User: The target is the ascorbate-specific PTS system EIIA component from Eubacteriales.

Target sequence: MLFKDIVDAKRCAFFNDAADWRDAIRKSCIPLKKTGCATADYEERIIQCVEEFGPYIVIVPGLAIPHSTKGSPGVTQTAIAFTKFEKPVSFDPADREKDATLFFTLAAVDDEKHLENMRQLFTILSDGQILEQLSHVKSEDDLLELDKALSRMPFV

Starting nanobody, numbered sequentially along the chain: QVQLVESVGGLVQPGDSLRLSCAASGPDFILYSMAWFRQVPGKEREFVSHIAVNGYALYADSVEGRFTISRDSAKRTVYLQMNTLAPEDTAAYYCAARPLGPPYYDRPEYYDSWGQGTLVTVSS

Folding the sequences together gives this model.
């Protein structure tokens, strides 16, 4: 499922902290850059979007989805990456509900794979138990264990 | 993907308030940002308000301070509270949805789903 695919593709990273939300976005793009899915142009585009439109990337308290628009500059492959910070990243000093430790970075060049990534991410976000388990993940092994638990759900 | 149904609009007097709602159905609604646009016959659709997945709101200058957008995830509904209505607010109001956002939140071409529209008339 999603987390095994992320780990197998080497698209995850773990940090203690970030200096600020701009640094967090840059760090959250490292797995995409190291695997050839995005360039520094993409992370700068995401930062510009947050500066212009506010912290829209914080989807629920604790979780951000760095993204811009489909077909943004600096995207070479459709991919999703996972980054976790031990210390909360502040996007709005007046609103702690805009703090995040979990980052799912989205890059897209085609609609089909992007929609599949979005659908899997929606399944995760709609389940508060999965979000709680993610808050305790510290390693790739922890992600793999969570993926196994999700894979045991019946579908036939 | 997402199907949208606006509430019934209305005929009101200047200075009145009216609340529109937009019910969303379909999978994946939690990842959609929502917006209201309006249209006067013979003119292009005009952006009114946008609400991000996380509840962060954006407004057109012409309605800021008078209109409030909100969303209720449990009811899968977006609201537009319209206060201090004036004759220039008379239009068909459309609910719209897109995955994530809000880059280009005021551009209709970035929205995948649209309601049928509902008429709001503010008498003179």
């Amino acid at each position: 499922m999603l987390f095994k695919d992320i780990v197998d593709a080497k698209r995850c990273a773990f940090f203690n902290d970030a200096a600020d939300w701009r640094d967090a976005i840059r760090k959250s793009c490292i797995p995409l850059k190291k695997t050839g899915c995005a360039t520094a142009d993409y992370e700068e585009r995401i930062i510009q979007c947050v500066e212009e439109f506010g912290p829209y990337i914080v989807i629920v308290p604790g979780l951000a989805i760095p993204h811009s628009t489909k077909g943004s500059p600096g995207v070479t492959q459709t991919a999703i990456a996972f980054t976790k910070f031990e210390k909360p990243v502040s996007f709005d000093p007046a609103d702690r509900e805009k703090d995040a430790t979990l980052f799912f970075t989205l890059a897209a060049v085609d609609d089909e794979k992007h929609l599949e990534n979005m659908r899997q991410l929606f399944t995760i976000l709609s389940d508060g138990q999965i979000l709680e388990q993610l808050s305790h993940v510290k390693s790739e092994d922890d992600l793999l264990e969570l993926d196994k638990a999700l894979s045991r759900m019946p579908f036939v | 993907q997402v199907q949208l149904v606006e509430s019934v609009g209305g005929l009101v007097q200047p200075g009145d308030s009216l609340r529109l709602s937009c019910a969303a159905s379909g999978p994946d609604f939690i990842l959609y940002s929502m917006a209201w646009f309006r249209q006067v016959p013979g003119k292009e659709r005009e952006f009114v308000s946008h609400i991000a997945v996380n509840g962060y709101a954006l407004y057109a200058d012409s309605v800021e301070g008078r209109f409030t957008i909100s969303r209720d995830s449990a009811k899968r509904t977006v609201y537009l509270q319209m206060n201090t209505l004036a004759p220039e607010d008379t239009a068909a109001y459309y609910c719209a949805a897109r995955p994530l956002g809000p880059p280009y939140y005021d551009r209709p071409e970035y929205y995948d789903s649209w309601g049928q529209g509902t008429l709001v008339t503010v008498s003179s």

Model: All structures and binding effects here come from computation, so experiments might show something different.

User: The first trial makes the binder changes I30L, N54A and Y104K. What happens?

Model: Together they are predicted to weaken binding greatly. In the start, I30 rests on target F122, N54 hydrogen-bonds to the backbone of target P55 and V58, and Y104 hydrogen-bonds to target R45. Alanine cannot make those side-chain bonds, and lysine may repel R45, but the variant has no reliable placement to confirm either idea.

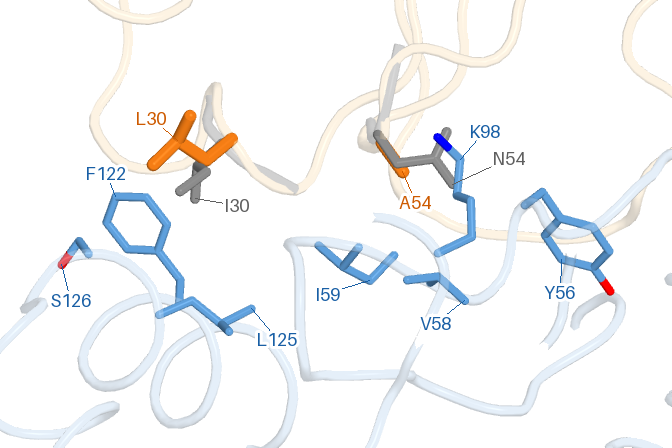
N54A and I30L overlaid on the earlier pose near target V58, I59 and F122, with old side chains gray, new ones orange and target residues blue. These views use one predicted model apiece and draw its polar contacts as dashes; the text follows the consensus of the predictions, so the two can differ.

User: What about Y56K, G101K and Y110M?

Model: This set is computed to be highly unfavorable, and its position is uncertain. Binder Y56 lies against target G54 and P55, while the backbone of G101 hydrogen-bonds to target H67. A long lysine may not fit where glycine approaches so closely. The start remains the current lead.

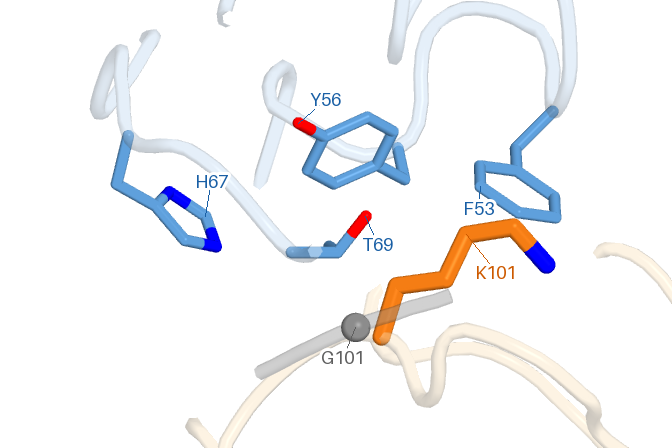
G101K with target F53, Y56, H67 and T69.

User: And P102Y, P103M and Y110T?

Model: They are predicted to weaken binding sharply, leaving no dependable pose. Both CDR3 prolines sit against target F53 and Y56. Proline rings stiffen a loop and pack well with aromatics, so replacing both plausibly costs shape as well as contact.

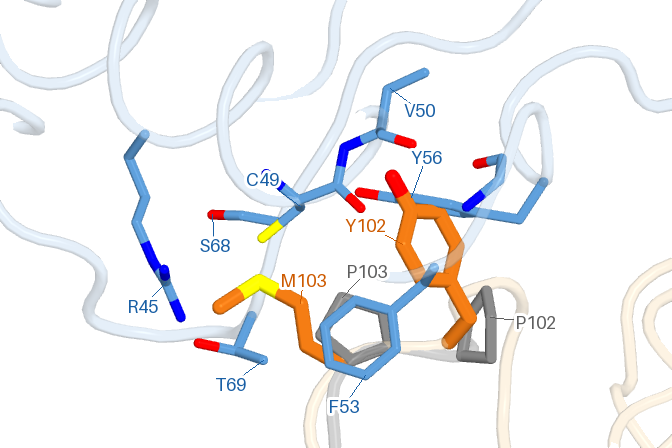
P102Y and P103M overlaid on the earlier pose near target F53 and Y56.

User: How do D28E, I30M and Y104T fare?

Model: The combination is computed to be unfavorable. E28, like D28, only grazes target R119 and F122, and M30 reaches target L125 as well as F122. T104 exchanges tyrosine's contacts with target R45 and T69 for one with F53. That exchange may be costly, though nothing isolates it.

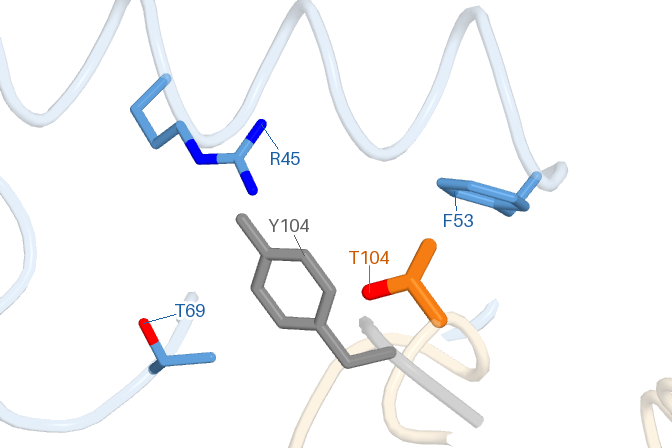
Y104T with target R45, F53 and T69.

User: What do P99S, L100F and G101K do?

Model: They are predicted to weaken binding severely, with no credible bound arrangement. In the start, L100 nestles against target I65, H67 and M118, while P99 makes no lasting contact. G101K recurs in a large loss, which makes it suspect and leaves phenylalanine at 100 hard to judge.

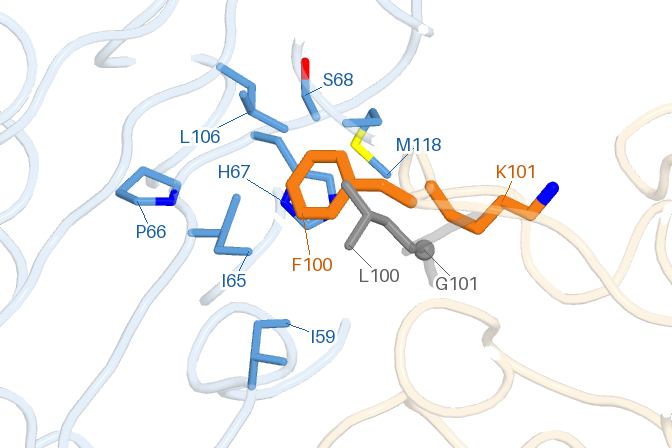
L100F and G101K overlaid on the earlier pose near target I65, H67 and M118.

User: Next are V53R, G101T and P103I.

Model: These are computed to be very unfavorable, and the binder cannot be placed with confidence. V53R puts a charge where valine meets the nonpolar target I59. Branched side chains at 101 and 103 could also distort the loop beside target H67, F53 and Y56.

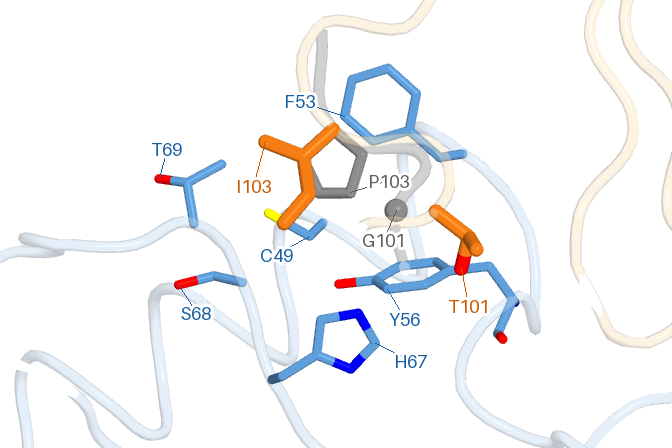
P103I and G101T overlaid on the earlier pose near target F53, Y56 and H67.

User: What follows from D28N, V53G and Y56E?

Model: This trial is predicted to weaken binding. N28 moves against target R119, but G53 gives up target I59, and E56 leaves target G54 and P55 to merely brush K98. Binder N54 also loses its bond to the target V58 backbone. A looser CDR2 probably outweighs the added contact.

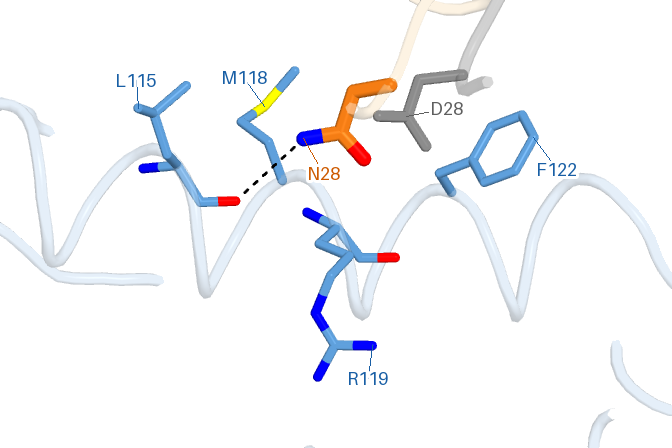
D28N with target L115, M118, R119 and F122.

User: How about L58W, L100W and G101S?

Model: These are predicted to strengthen binding, and the variant becomes the current lead. W100 keeps leucine's contacts with target I65, H67 and M118, adds I59, and bonds through its backbone to target H114. S101 hydrogen-bonds to the target S68 backbone, replacing glycine's bond to H67. Position 58 stays clear of the target.

The pose shifts, bringing binder L31 against target L115 and R119, and Y32 against L115. Meanwhile V53 leaves target I59, P102 leaves target F53, and Y104 loses its bond to target R45. Tryptophan's broad ring plausibly covers the nonpolar patch better, though the changes share the credit.

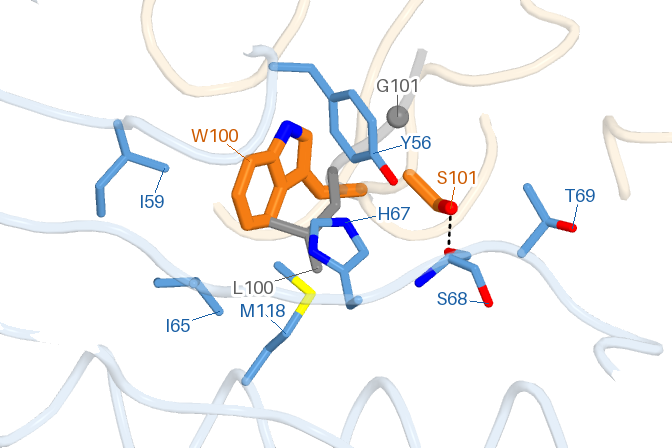
L100W and G101S with target I59, I65, H67, S68 and M118.

User: On that design, what about Y56K, Y110G and Y111F?

Model: The result is computed to be strongly unfavorable, with no settled pose. Of these binder tyrosines, only Y110 consistently touches the target in the current lead, at T69 and K70. Glycine removes that ring and may loosen CDR3, but the contacts say little about so large a loss.

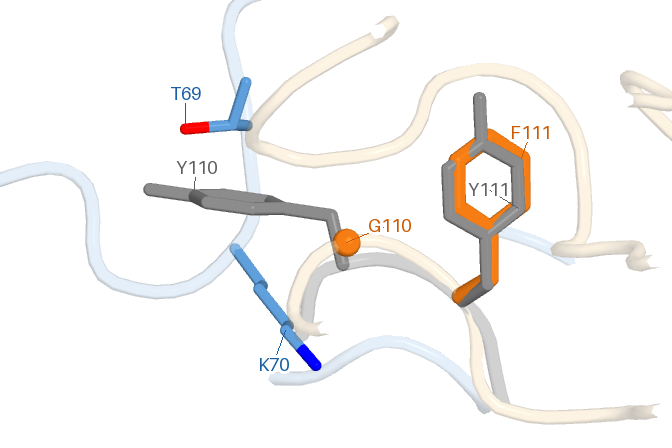
Y110G and Y111F overlaid on the earlier pose near target T69 and K70.

User: And P103A, Y104N and Y105D?

Model: They are predicted to weaken binding substantially, and no trustworthy pose emerges. In the current lead all three residues touch target F53, with P103 also meeting target C49, Y56 and T69. Replacing their rings with small or polar side chains probably strips cover from this aromatic surface.

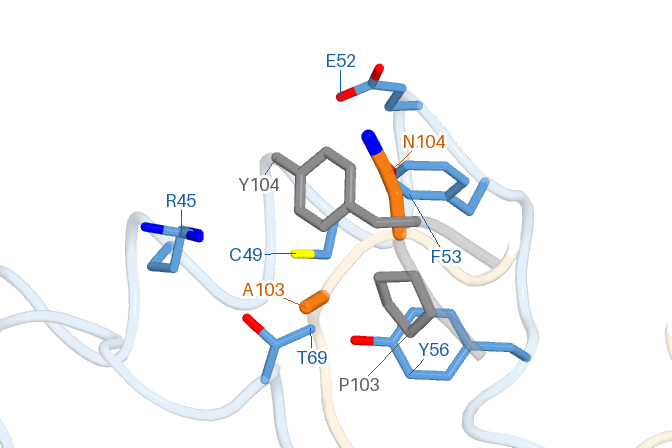
P103A and Y104N overlaid on the earlier pose near target C49, F53, Y56 and T69.

User: What comes of A52N, N54L and R98G?

Model: This set is computed to be highly favorable and becomes the current lead. Before, N54 hydrogen-bonds to the target I59 backbone. Now N52 makes that bond from a previously idle position, and L54 settles among target I59, V60, F122 and L125. The pair seems to divide the work, with asparagine satisfying the backbone and leucine burying nonpolar surface. R98G removes only a faint contact with target T69, so its part is unclear.

The pose moves again. Binder Y56 gains target V60 and P61, and I30 gains target T123. Y32 leaves target L115, and the bonds from W100 to target H114 and S101 to target S68 disappear.

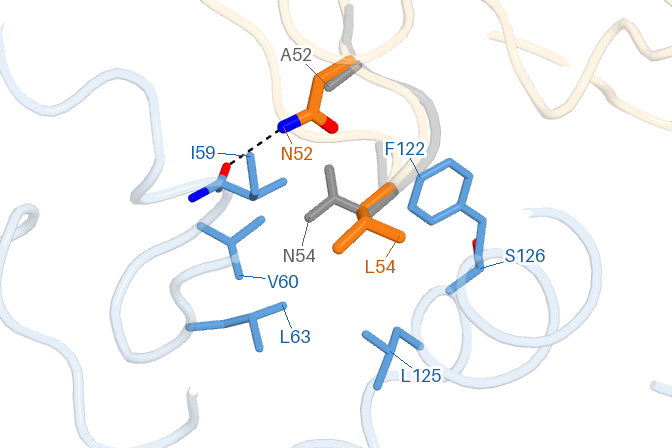
N54L and A52N near target I59, V60, F122 and L125, with the old binder overlaid on the new pose.

User: From there, what do V53M, W58V and Y104Q do?

Model: They are predicted to strengthen binding, so all three carry into the current lead. Valine at 53 touches target F122, whereas the longer, flexible methionine spans both F122 and I59, a likely source of the gain. V58 gives up a marginal contact with target I59. Q104 stays against target F53 but loses tyrosine's bond to the target E52 backbone. Elsewhere, binder Y56 gains a hydrogen bond to target E97, and I30 leaves target T123.

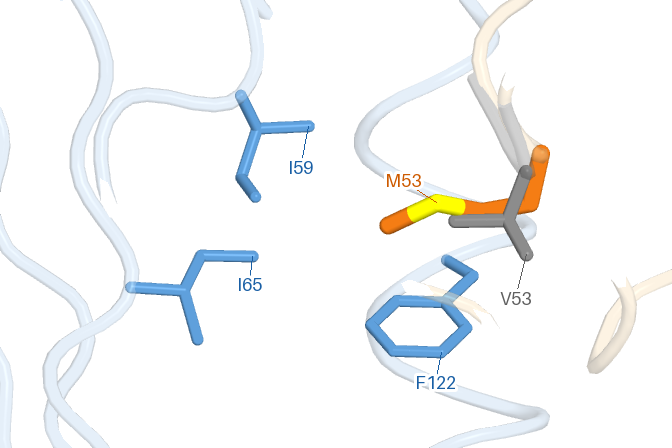
V53M with target I59, I65 and F122.

User: What about M53Y, S101Y and Q104S?

Model: Together they are computed to be very unfavorable, and the placement becomes unreliable. A rigid tyrosine may not fit where M53 meets target I59 and F122. Another replaces S101, which now bonds to the target Y56 backbone, at a position that seems to favor small residues. S104 also offers target F53 less surface.

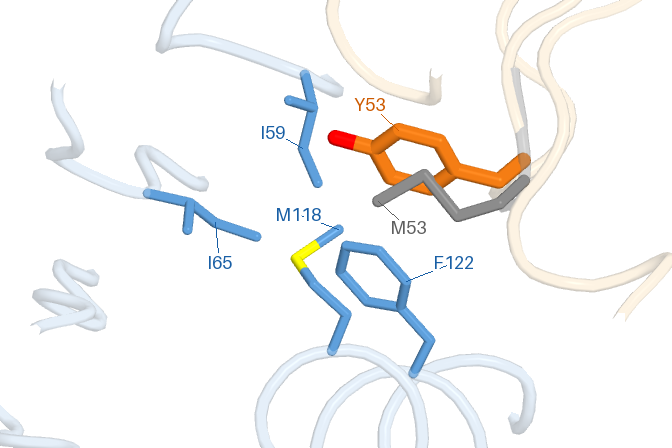
M53Y with target I59, I65, M118 and F122.

User: And L54I, W100Y and P103Q?

Model: These are predicted to weaken binding greatly. I54 keeps leucine's partners and adds target S126. However, W100 touches target I59, I65, H67, L106, M118 and F122, while Y100 retains only I59. Q103 trades proline's fit against target F53 and T69 for glancing contacts. Binder M53 also loses target I59, S101 its hydrogen bond, and Q104 target F53. The damage probably starts in CDR3.

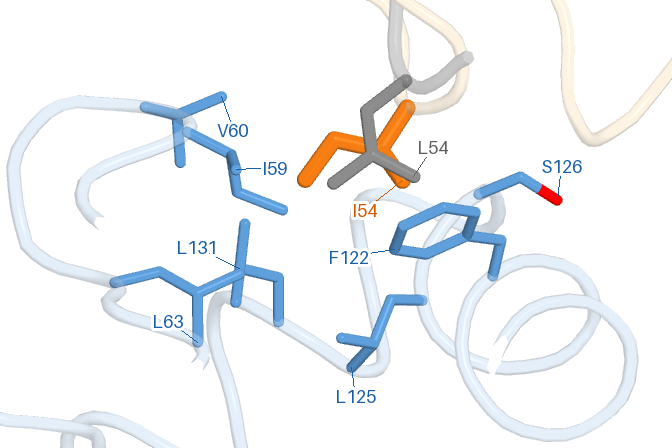
L54I with target I59, V60, F122, L125 and S126.

User: How do Q104R, R107I and Y110T compare?

Model: They are predicted to leave binding about the same, and the current lead stays. R104 lies against target F53 as glutamine does, perhaps using its similarly long stem. Position 107 remains off the target, and T110 loses only a light touch on F53. These positions appear tolerant in this pose.

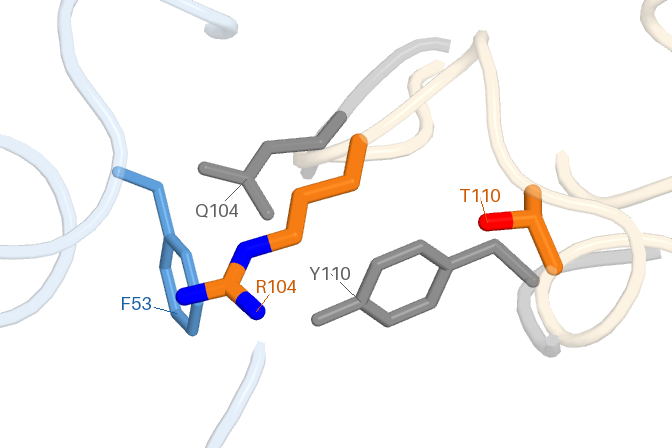
Q104R and Y110T with target F53.

User: What happens with N52S, L54N and Q104Y?

Model: The set is computed to be strongly unfavorable, and the binder adopts a different pose. S52 loses the bond to the target I59 backbone. N54 bonds to the target V58 backbone but abandons leucine's nonpolar cluster, while Y104 moves from target F53 to K70, G71 and D111. Both N54 and Y104 occur in earlier leads, so their value likely depends on their neighbors.

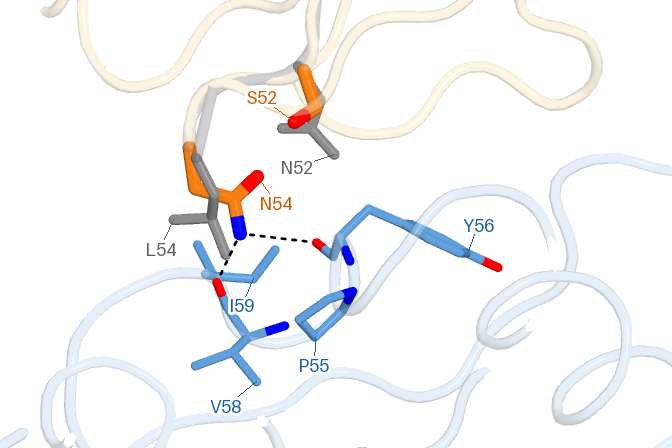
L54N and N52S near target V58 and I59, with the old binder overlaid on the new pose.

User: And D28Y, Y56Q and Y110N?

Model: They are predicted to weaken binding considerably. Y28 still touches target R119 but cannot form aspartate's salt bridge. Q56 keeps target V60 while losing P61 and the bond to E97, and binder L54 slips off target L125. N110 gives up very little contact, so the changes at 28 and 56 are the likelier causes.

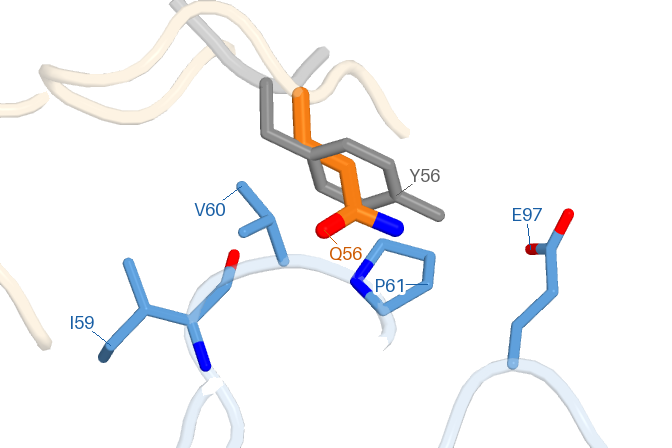
Y56Q with target I59, V60, P61 and E97.

User: Which design is best overall, and what does this target want?

Model: The best carries A52N, V53M, N54L, L58V, R98G, L100W, G101S and Y104Q. It is predicted to bind far more strongly than the start, with a confidently modelled interface.

Final sequence: QVQLVESVGGLVQPGDSLRLSCAASGPDFILYSMAWFRQVPGKEREFVSHINMLGYAVYADSVEGRFTISRDSAKRTVYLQMNTLAPEDTAAYYCAAGPWSPPQYDRPEYYDSWGQGTLVTVSS

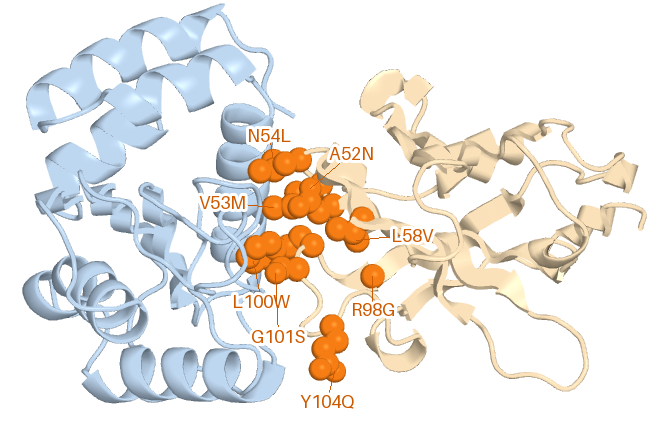
The final complex, with the target pale blue, the binder pale orange and side chains that differ from the start as orange spheres.

Every trial combines changes, so individual preferences are inferred. The predictions favor broad nonpolar cover of target I59, V60, I65, M118, F122 and L125, supplied by tryptophan at binder position 100, flexible methionine at 53 and leucine at 54. Binder I30 and L31 extend that cover over target R119 and F122.

Around this core, they favor well-placed polar groups: binder D28 paired with target R119, N52 with the target I59 backbone, and a small S101 with the target Y56 backbone. Binder Y56 offers both a ring for target V60 and P61 and a hydroxyl for E97. Target F53 is suited by proline at binder 103 and a long side chain such as glutamine or arginine at 104.

The predictions argue against bulky or branched residues at binder 101, replacing P103, trading W100 for tyrosine, putting glycine, arginine or tyrosine at 53, and giving up the ring at 56 or the negative charge at 28.